Scientist: The target is the antitoxin Xre/MbcA/ParS-like toxin-binding domain-containing protein from Alphaproteobacteria: MKEVEARMTAEARNAVLESGDWLTAAQIVQISGFSATNPSDQPTKWKEDGRIFAVPHRGVDYFPGYALDPATNYRPVDALAAVLAVFRGRKDDWGLAYWFASINSCLGSKRPQDLLMSEPARVVAAAEDEVAGVLHG

The starting nanobody, numbered sequentially along its chain, is: QLQLQESGPGLVKPSETLSLTCTVSGGSVSGIPYSNGWIRQPPGKGLEWIGHIYYNGRTEYEPSLENRVTISVDTSKNQFSLKLSSVTAADTAVYYCARQVVDTDNIHRGQGTLVTVSS

The two are predicted to dock like this:
């Protein structure tokens, strides 16, 4: 049972990583041209500050490309921090990735990751609905 | 299958602008982890990196060429392009377009197209 569960988890994680543009901190810095000496422009600092999340895979953190706002030179969209705050203490990093990648009935059967940039308030509301519905353990 | 195809004139006169287009098929020209760029091989010489453009429009060019080179993307045609101004015979080369997943060795390259700079 444990070996089967571990293999199914690995397959689900690979599917999430293959379903979108997931980026290492180095890739984000290189694409955006951020200065290595400016700590406020480092993806690891954004994660520490609750502005973005990353999923660990084979010892490397991968950041969700769908949350990087082209209007701010690929810094995290503000709504992501609100979603992370709603889920604080309730979902770990992979749990967040699964939620963003999953069809959501509150969003008309669309994935939160597909609406985060275009309809951020709806995505925040869907996260709030998820937490309000989880009243039993 | 991702494919890259170079197109443009094979002959360019000295002092004019060399202009090439790369058409991407089997995938999108745009995507955050990708850079799209150009390399060339002059006759009898090794490969020379010319430059590339990221999804956000930021460019990096070979320093010796940077005052003559422009790389751009046309997402509506799924294409990116090279313009190299003020050409001389030293710019005669086989030109290749390429797409790379940034910070990896995952690179797709076109077949190459010979551009000759001659009167």
């Amino acid at each position: 049972m444990k070996e089967v569960e571990a293999r199914m988890t690995a397959e689900a994680r690979n599917a999430v990583l293959e379903s979108g543009d997931w980026l290492t901190a180095a890739q984000i810095v290189q694409i955006s041209g951020f200065s290595a000496t400016n700590p406020s422009d480092q993806p690891t600092k954004w994660k520490e500050d609750g502005r973005i999340f990353a999923v660990p895979h084979r010892g490397v953190d991968y950041f969700p490309g769908y949350a990087l706002d082209p209007a701010t030179n690929y810094r995290p969209v503000d709504a992501l921090a609100a979603v992370l705050a709603v889920f604080r203490g309730r979902k770990d990093d992979w749990g967040l990735a699964y939620w963003f990648a999953s069809i959501n009935s509150c969003l008309g059967s669309k994935r939160p990751q597909d609406l985060l940039m275009s309809e951020p308030a709806r995505v925040v509301a869907a996260a709030e609905d998820e937490v309000a519905g989880v009243l039993h353990g | 299958q991702l494919q890259l195809q170079e197109s443009g004139p094979g002959l360019v006169k000295p002092s004019e602008t060399l202009s090439l287009t790369c058409t991407v098929s089997g995938g999108s020209v745009s995507g955050i982890p990708y850079s799209n760029g150009w390399i060339r091989q002059p006759p009898g010489k090794g490969l020379e990196w010319i430059g590339h453009i990221y999804y956000n429009g930021r460019t990096e060019y070979e320093p010796s060429l940077e005052n003559r080179v422009t790389i751009s993307v046309d997402t509506s045609k799924n294409q990116f392009s090279l313009k190299l101004s003020s050409v001389t015979a030293a710019d005669t080369a086989v030109y290749y377009c390429a797409r790379q997943v940034v910070d990896t060795d995952n690179i797709h390259r076109g077949q190459g197209t010979l551009v000759t700079v001659s009167s």

All structures and binding effects discussed here are predicted rather than measured.

Can you tell me whether R58L makes this nanobody a weaker binder?

Colleague: Yes, it is predicted to be weaker. R58, in binder loop CDR2, hydrogen-bonds to the backbone of target Q30 and I31 and rests against S32 and G33. Leucine's side chain cannot donate hydrogen bonds, which may be why the variant has no reliable placement on the target.

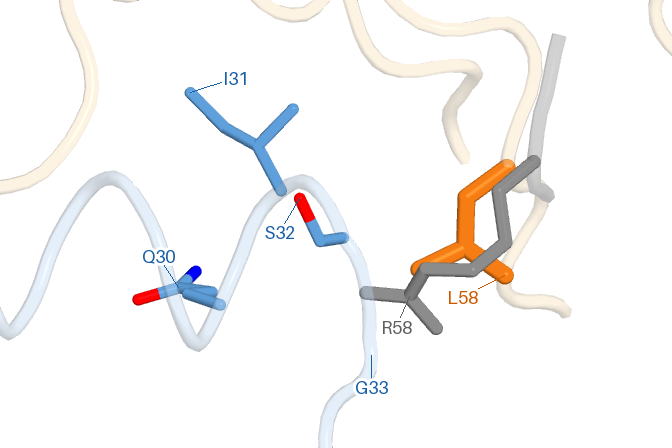
R58L is laid onto the earlier pose beside target Q30, I31, S32 and G33, with the old side chain gray, the new one orange and target residues blue. Only one of the repeated predictions is pictured each time, with dashes for its possible hydrogen bonds; the description keeps to bonds found in a majority of the models.

Scientist: Characterise the binding outcome of N56D.

Colleague: Predicted binding is impaired, and the binding geometry becomes uncertain. N56 in CDR2 hydrogen-bonds to target N73 and the I31 backbone, and lies against Y74. Aspartate has a similar shape but replaces the donor amide with a negative charge, probably a poor match for a backbone carbonyl.

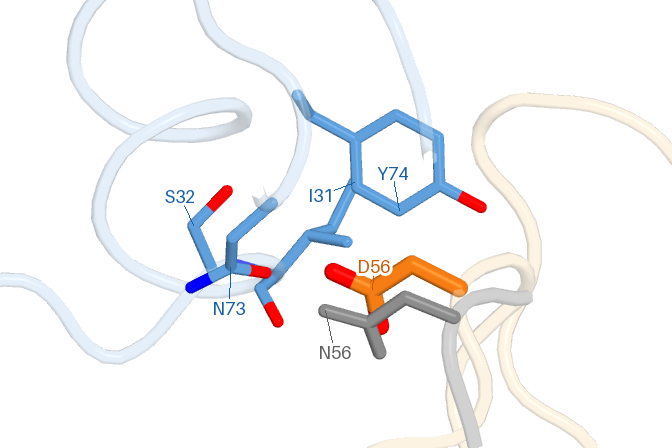
N56D is laid onto the earlier pose beside target I31, S32, N73 and Y74.

Scientist: What happens to affinity when T104N is introduced?

Colleague: Computed affinity falls. T104 in CDR3 only grazes target Q27, yet the variant has no dependable pose. So slight a contact does not explain the loss.

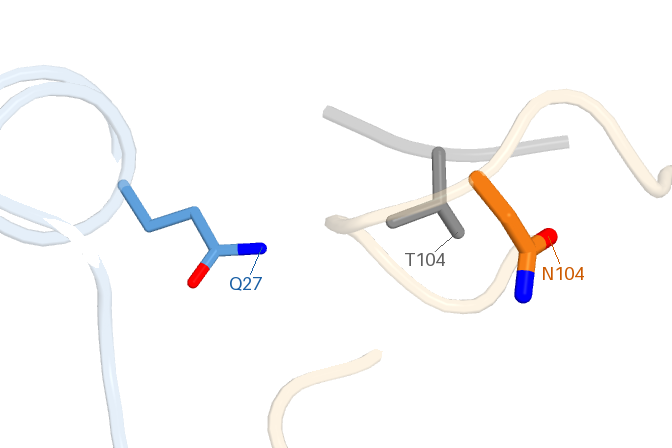
T104N is shown with target Q27.

Scientist: Does R58I make the nanobody weaker or stronger?

Colleague: Weaker, by prediction, with no clear docking position. Isoleucine, like leucine, is a hydrocarbon that cannot replace arginine's hydrogen bonds to the backbone of target Q30 and I31.

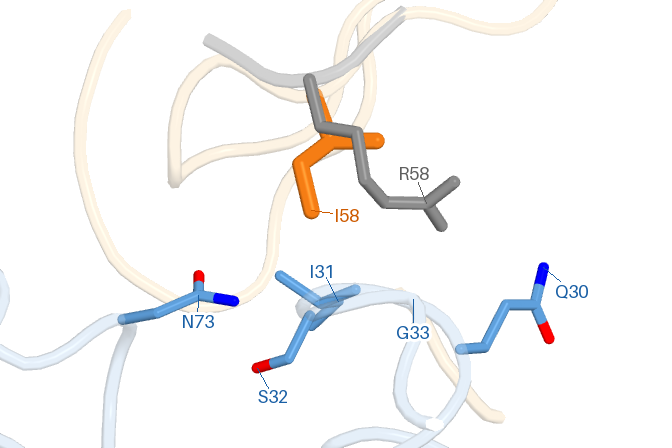
R58I is laid onto the earlier pose beside target Q30, I31, S32, G33 and N73.

Scientist: How would you describe binding with N56M?

Colleague: Modelled binding is impaired, and the pose is unresolved. Methionine might offer a nonpolar surface to target Y74, but it lacks the amide that bonds to I31 and N73. Together with N56D, this suggests the amide itself matters.

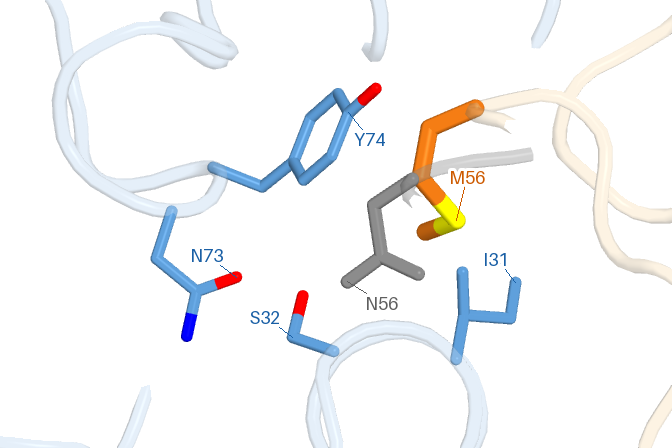
N56M is shown with target I31, S32, N73 and Y74.

Scientist: What does N36W do to affinity?

Colleague: Predicted affinity rises sharply, and this variant becomes the current lead. Neither asparagine nor tryptophan at this CDR1 position keeps a lasting contact with the target. Elsewhere, binder Y55 gains contact with target I31, while binder Y54 stops resting against target Q30. The large ring may brace the binding loops from within the nanobody, but the contacts alone do not explain the gain.

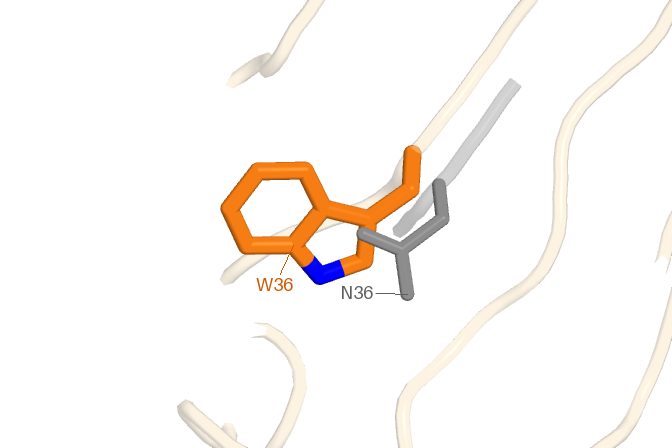
N36W is shown with no target residue close enough to draw.

Scientist: With W36 in place, I wonder whether R58T gives a weaker binder.

Colleague: Yes, far weaker in the prediction, with no trustworthy pose. In the current lead, R58 still bonds to the backbone of target Q30 and I31 and touches S32. Threonine can donate a hydrogen bond but is probably too short to reach.

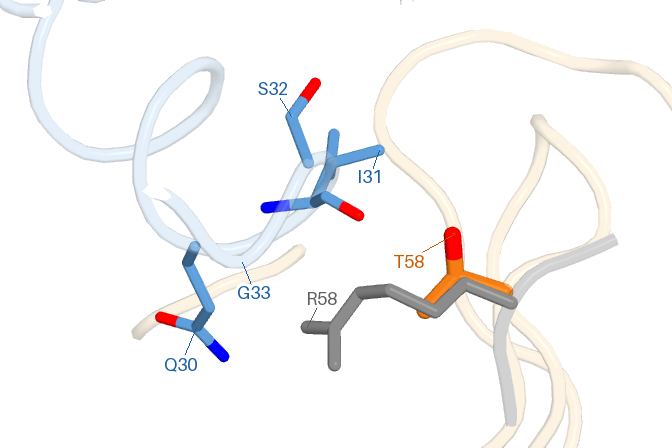
R58T is laid onto the earlier pose beside target Q30, I31, S32 and G33.

Scientist: Characterise the outcome of Y55A.

Colleague: Predicted binding improves, so Y55A joins N36W in the current lead. This CDR2 tyrosine lies against target I31 and Y74, whereas alanine touches only Y74. Compared with the previous lead, binder Y54 gains packing against target Q30, and binder N56 gains a hydrogen bond to target N73. Removing the ring may let these neighbours settle more closely.

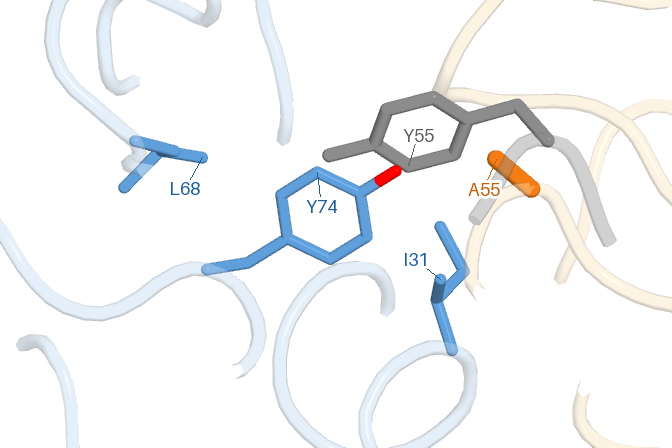
Y55A is shown with target I31, L68 and Y74.

Scientist: What happens to affinity with P33L?

Colleague: Computed affinity holds about steady, and the current lead keeps proline. Either residue at this CDR1 position contacts target D21 and L23. Next door, binder I32 gains target L68 but loses G65 and its backbone hydrogen bond to D21, so the effects may cancel.

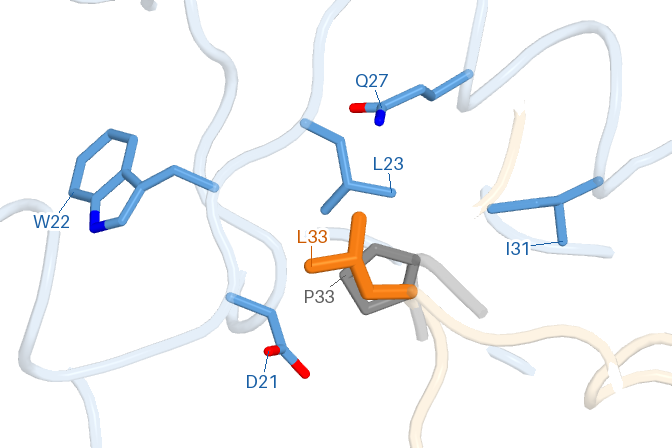
P33L is shown with target D21, W22, L23, Q27 and I31.

Scientist: Would R58Y weaken or strengthen the binder?

Colleague: It is expected to weaken it greatly, leaving its placement in doubt. R58 bonds to the backbone of target Q30 and I31 and touches G33. Tyrosine has length and a hydroxyl, but its rigid, neutral ring presumably cannot present a donor as flexible, positively charged arginine does.

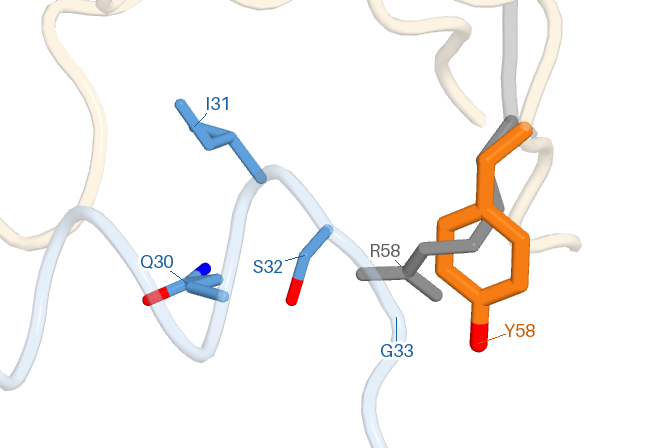
R58Y is shown with target Q30, I31, S32 and G33.

Scientist: Describe the binding outcome of R58H.

Colleague: Predicted binding is severely impaired. Histidine merely brushes target I31, arginine's hydrogen bonds to the backbone are gone, and binder A55 loses target Y74. Nitrogen donors on a shorter side chain appear insufficient.

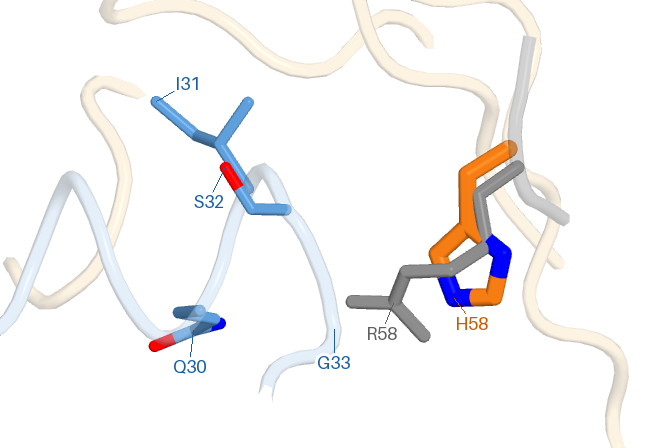
R58H is shown with target Q30, I31, S32 and G33.

Scientist: How does affinity respond to I32L?

Colleague: Modelled affinity is about the same, so isoleucine stays. Both CDR1 residues hydrogen-bond through their backbone to target D21 and sit against L23 and Y74. Leucine trades contact with target G65 for packing against D21, and binder A55 loses target Y74. The site seems to accept either hydrophobic shape.

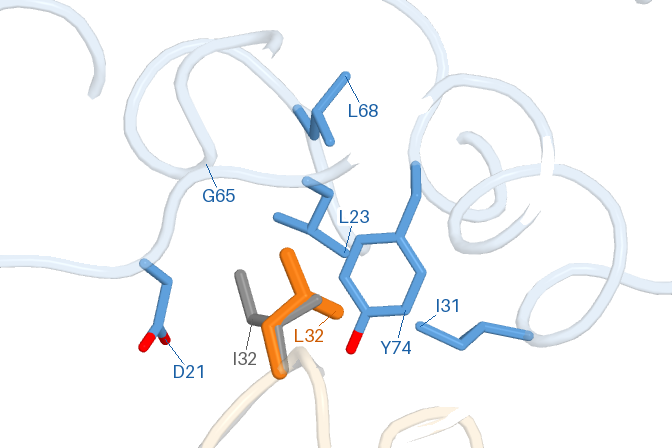
I32L is shown with target D21, L23, I31, G65, L68 and Y74.

Scientist: Might you tell me whether D103S makes a weaker binder?

Colleague: Yes, it is predicted to be much weaker, with no settled pose. D103 in CDR3 only skims target A26, Q27 and Q30, so its contacts do not account for this. Its carboxylate could be helping to shape the loop.

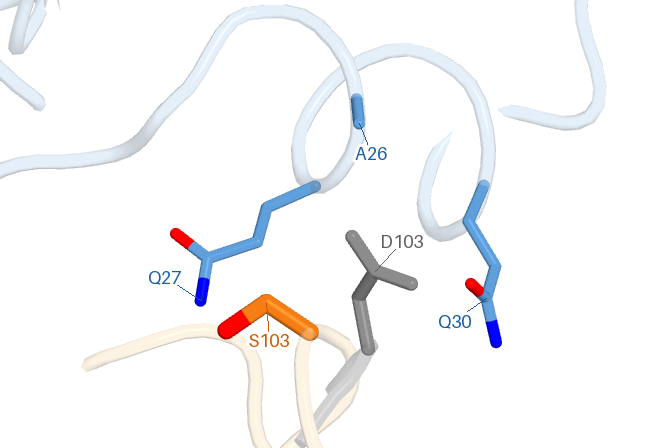
D103S is laid onto the earlier pose beside target A26, Q27 and Q30.

Scientist: How would you characterise binding with G31S?

Colleague: Predicted binding improves, and G31S is carried into the current lead. Glycine in CDR1 hardly reaches target D21, whereas serine hydrogen-bonds to it. A small hydroxyl suits an aspartate partner, and the new bond plausibly outweighs the packing lost between binder Y54 and target Q30, and between binder A55 and target Y74.

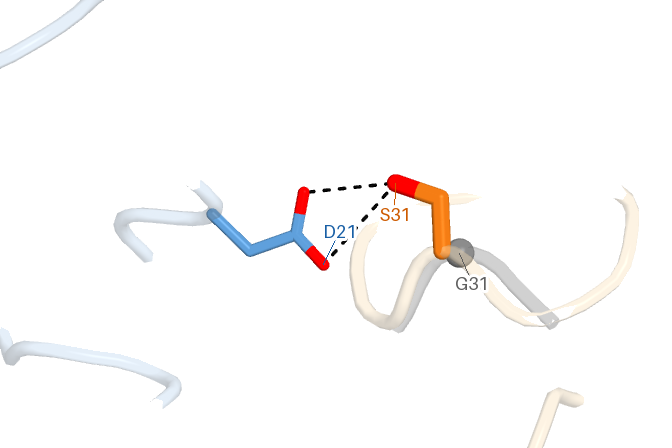
G31S is shown with target D21.

Scientist: What happens to affinity when R58Q is introduced?

Colleague: Computed affinity falls steeply. Arginine's hydrogen bonds to the target backbone give way to glancing contacts with I31, S32, G33 and N73. Glutamine is polar but shorter and uncharged. The end of a target helix here probably exposes carbonyls that favor arginine's reach and charge.

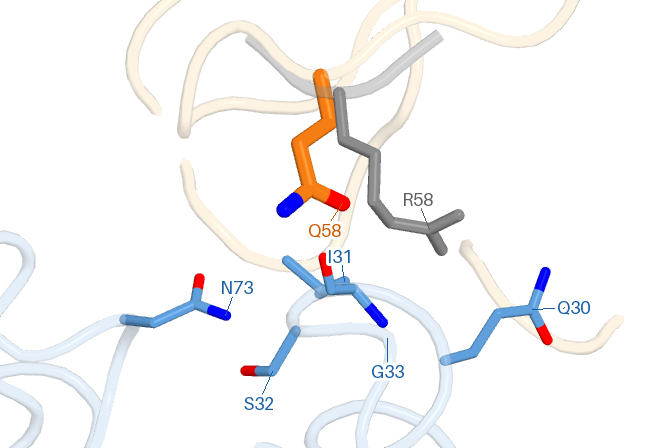
R58Q is shown with target Q30, I31, S32, G33 and N73.

Scientist: Is the nanobody weaker or stronger with Y54N?

Colleague: Far weaker, according to the prediction. Y54 in CDR2 hydrogen-bonds to target Q30 and leans on I31. Asparagine keeps the I31 contact but loses the bond, probably for lack of reach. Binder R58 also loses its bond to the backbone of target I31.

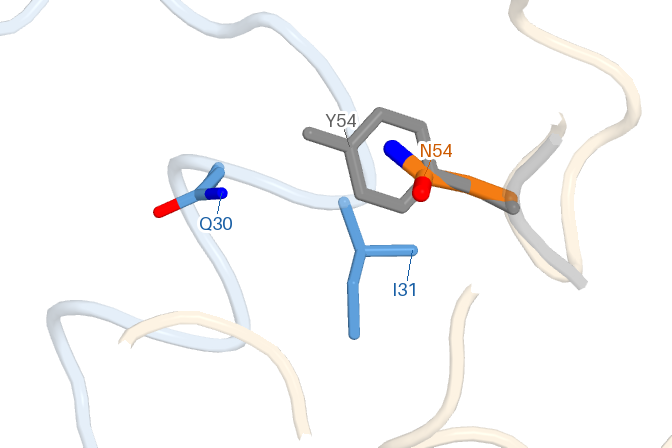
Y54N is shown with target Q30 and I31.

Scientist: Characterise the binding outcome of Y54I.

Colleague: Modelled binding is greatly impaired. Isoleucine still meets target I31, and binder I32 now touches that residue too, but the hydrogen bond to target Q30 disappears. Both replacements of Y54 lose this bond, suggesting that contact with I31 alone is insufficient, though neither separates the hydroxyl's role from the ring's.

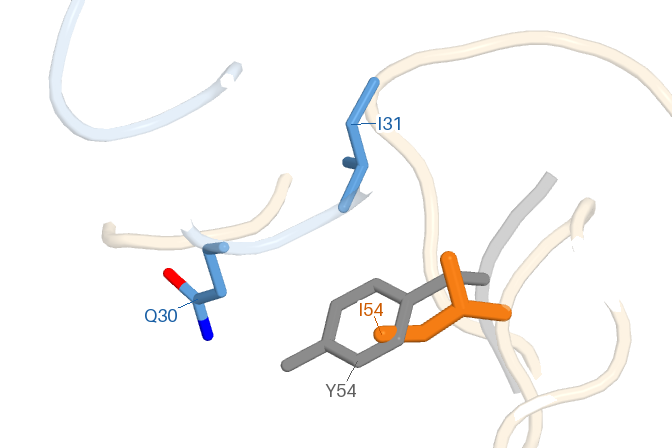
Y54I is shown with target Q30 and I31.

Scientist: What does V102Q do to affinity?

Colleague: Predicted affinity drops sharply, and no convincing pose emerges. V102 in CDR3 hydrogen-bonds through its backbone to target Q27 and nestles against Q27, Q30 and I31. Glutamine has the same backbone, so its longer, polar side chain probably fits poorly against this helix.

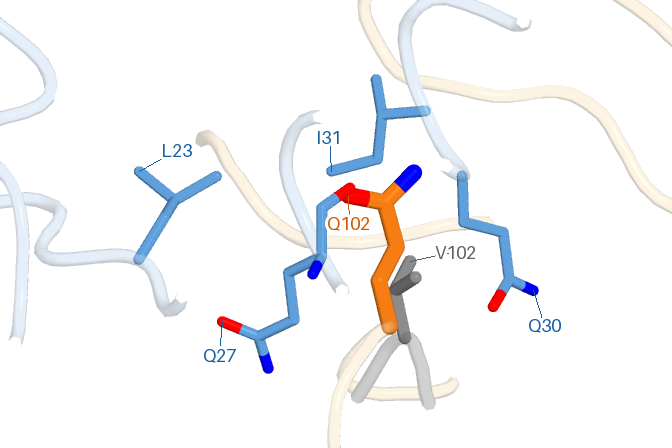
V102Q is laid onto the earlier pose beside target L23, Q27, Q30 and I31.

Scientist: Which variant ranks best overall?

Colleague: G31S/N36W/Y55A, which is predicted to bind far better than the starting nanobody and has a confidently modelled interface. Its sequence is: QLQLQESGPGLVKPSETLSLTCTVSGGSVSSIPYSWGWIRQPPGKGLEWIGHIYANGRTEYEPSLENRVTISVDTSKNQFSLKLSSVTAADTAVYYCARQVVDTDNIHRGQGTLVTVSS

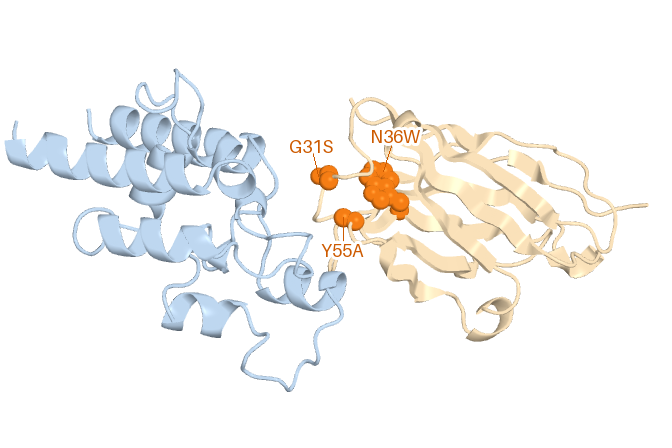
The whole final complex shows the target in pale blue and the binder in pale orange, with the G31S/N36W/Y55A side chains as orange spheres.

Scientist: What does this target want from a binder?

Colleague: The predictions favor well-placed hydrogen bonds from CDR2: tyrosine at 54 for target Q30, asparagine at 56 for target N73 and the I31 backbone, and arginine at 58 for the backbone of target Q30 and I31. In CDR3, they favor compact, hydrophobic valine at 102 against the target helix.

In CDR1, they favor serine at 31 to bond with target D21, followed by nonpolar residues against target L23: isoleucine or leucine at 32, and proline or leucine at 33. Tryptophan at binder position 36 and small alanine at 55 also help, apparently indirectly.

They argue against replacing binder R58, whether with aliphatic, aromatic or shorter polar residues, and against removing the N56 amide, losing the Y54 phenol or putting glutamine at 102. They also favor keeping binder D103 and T104, where the changes tried cost predicted binding even though both residues make little contact with the target.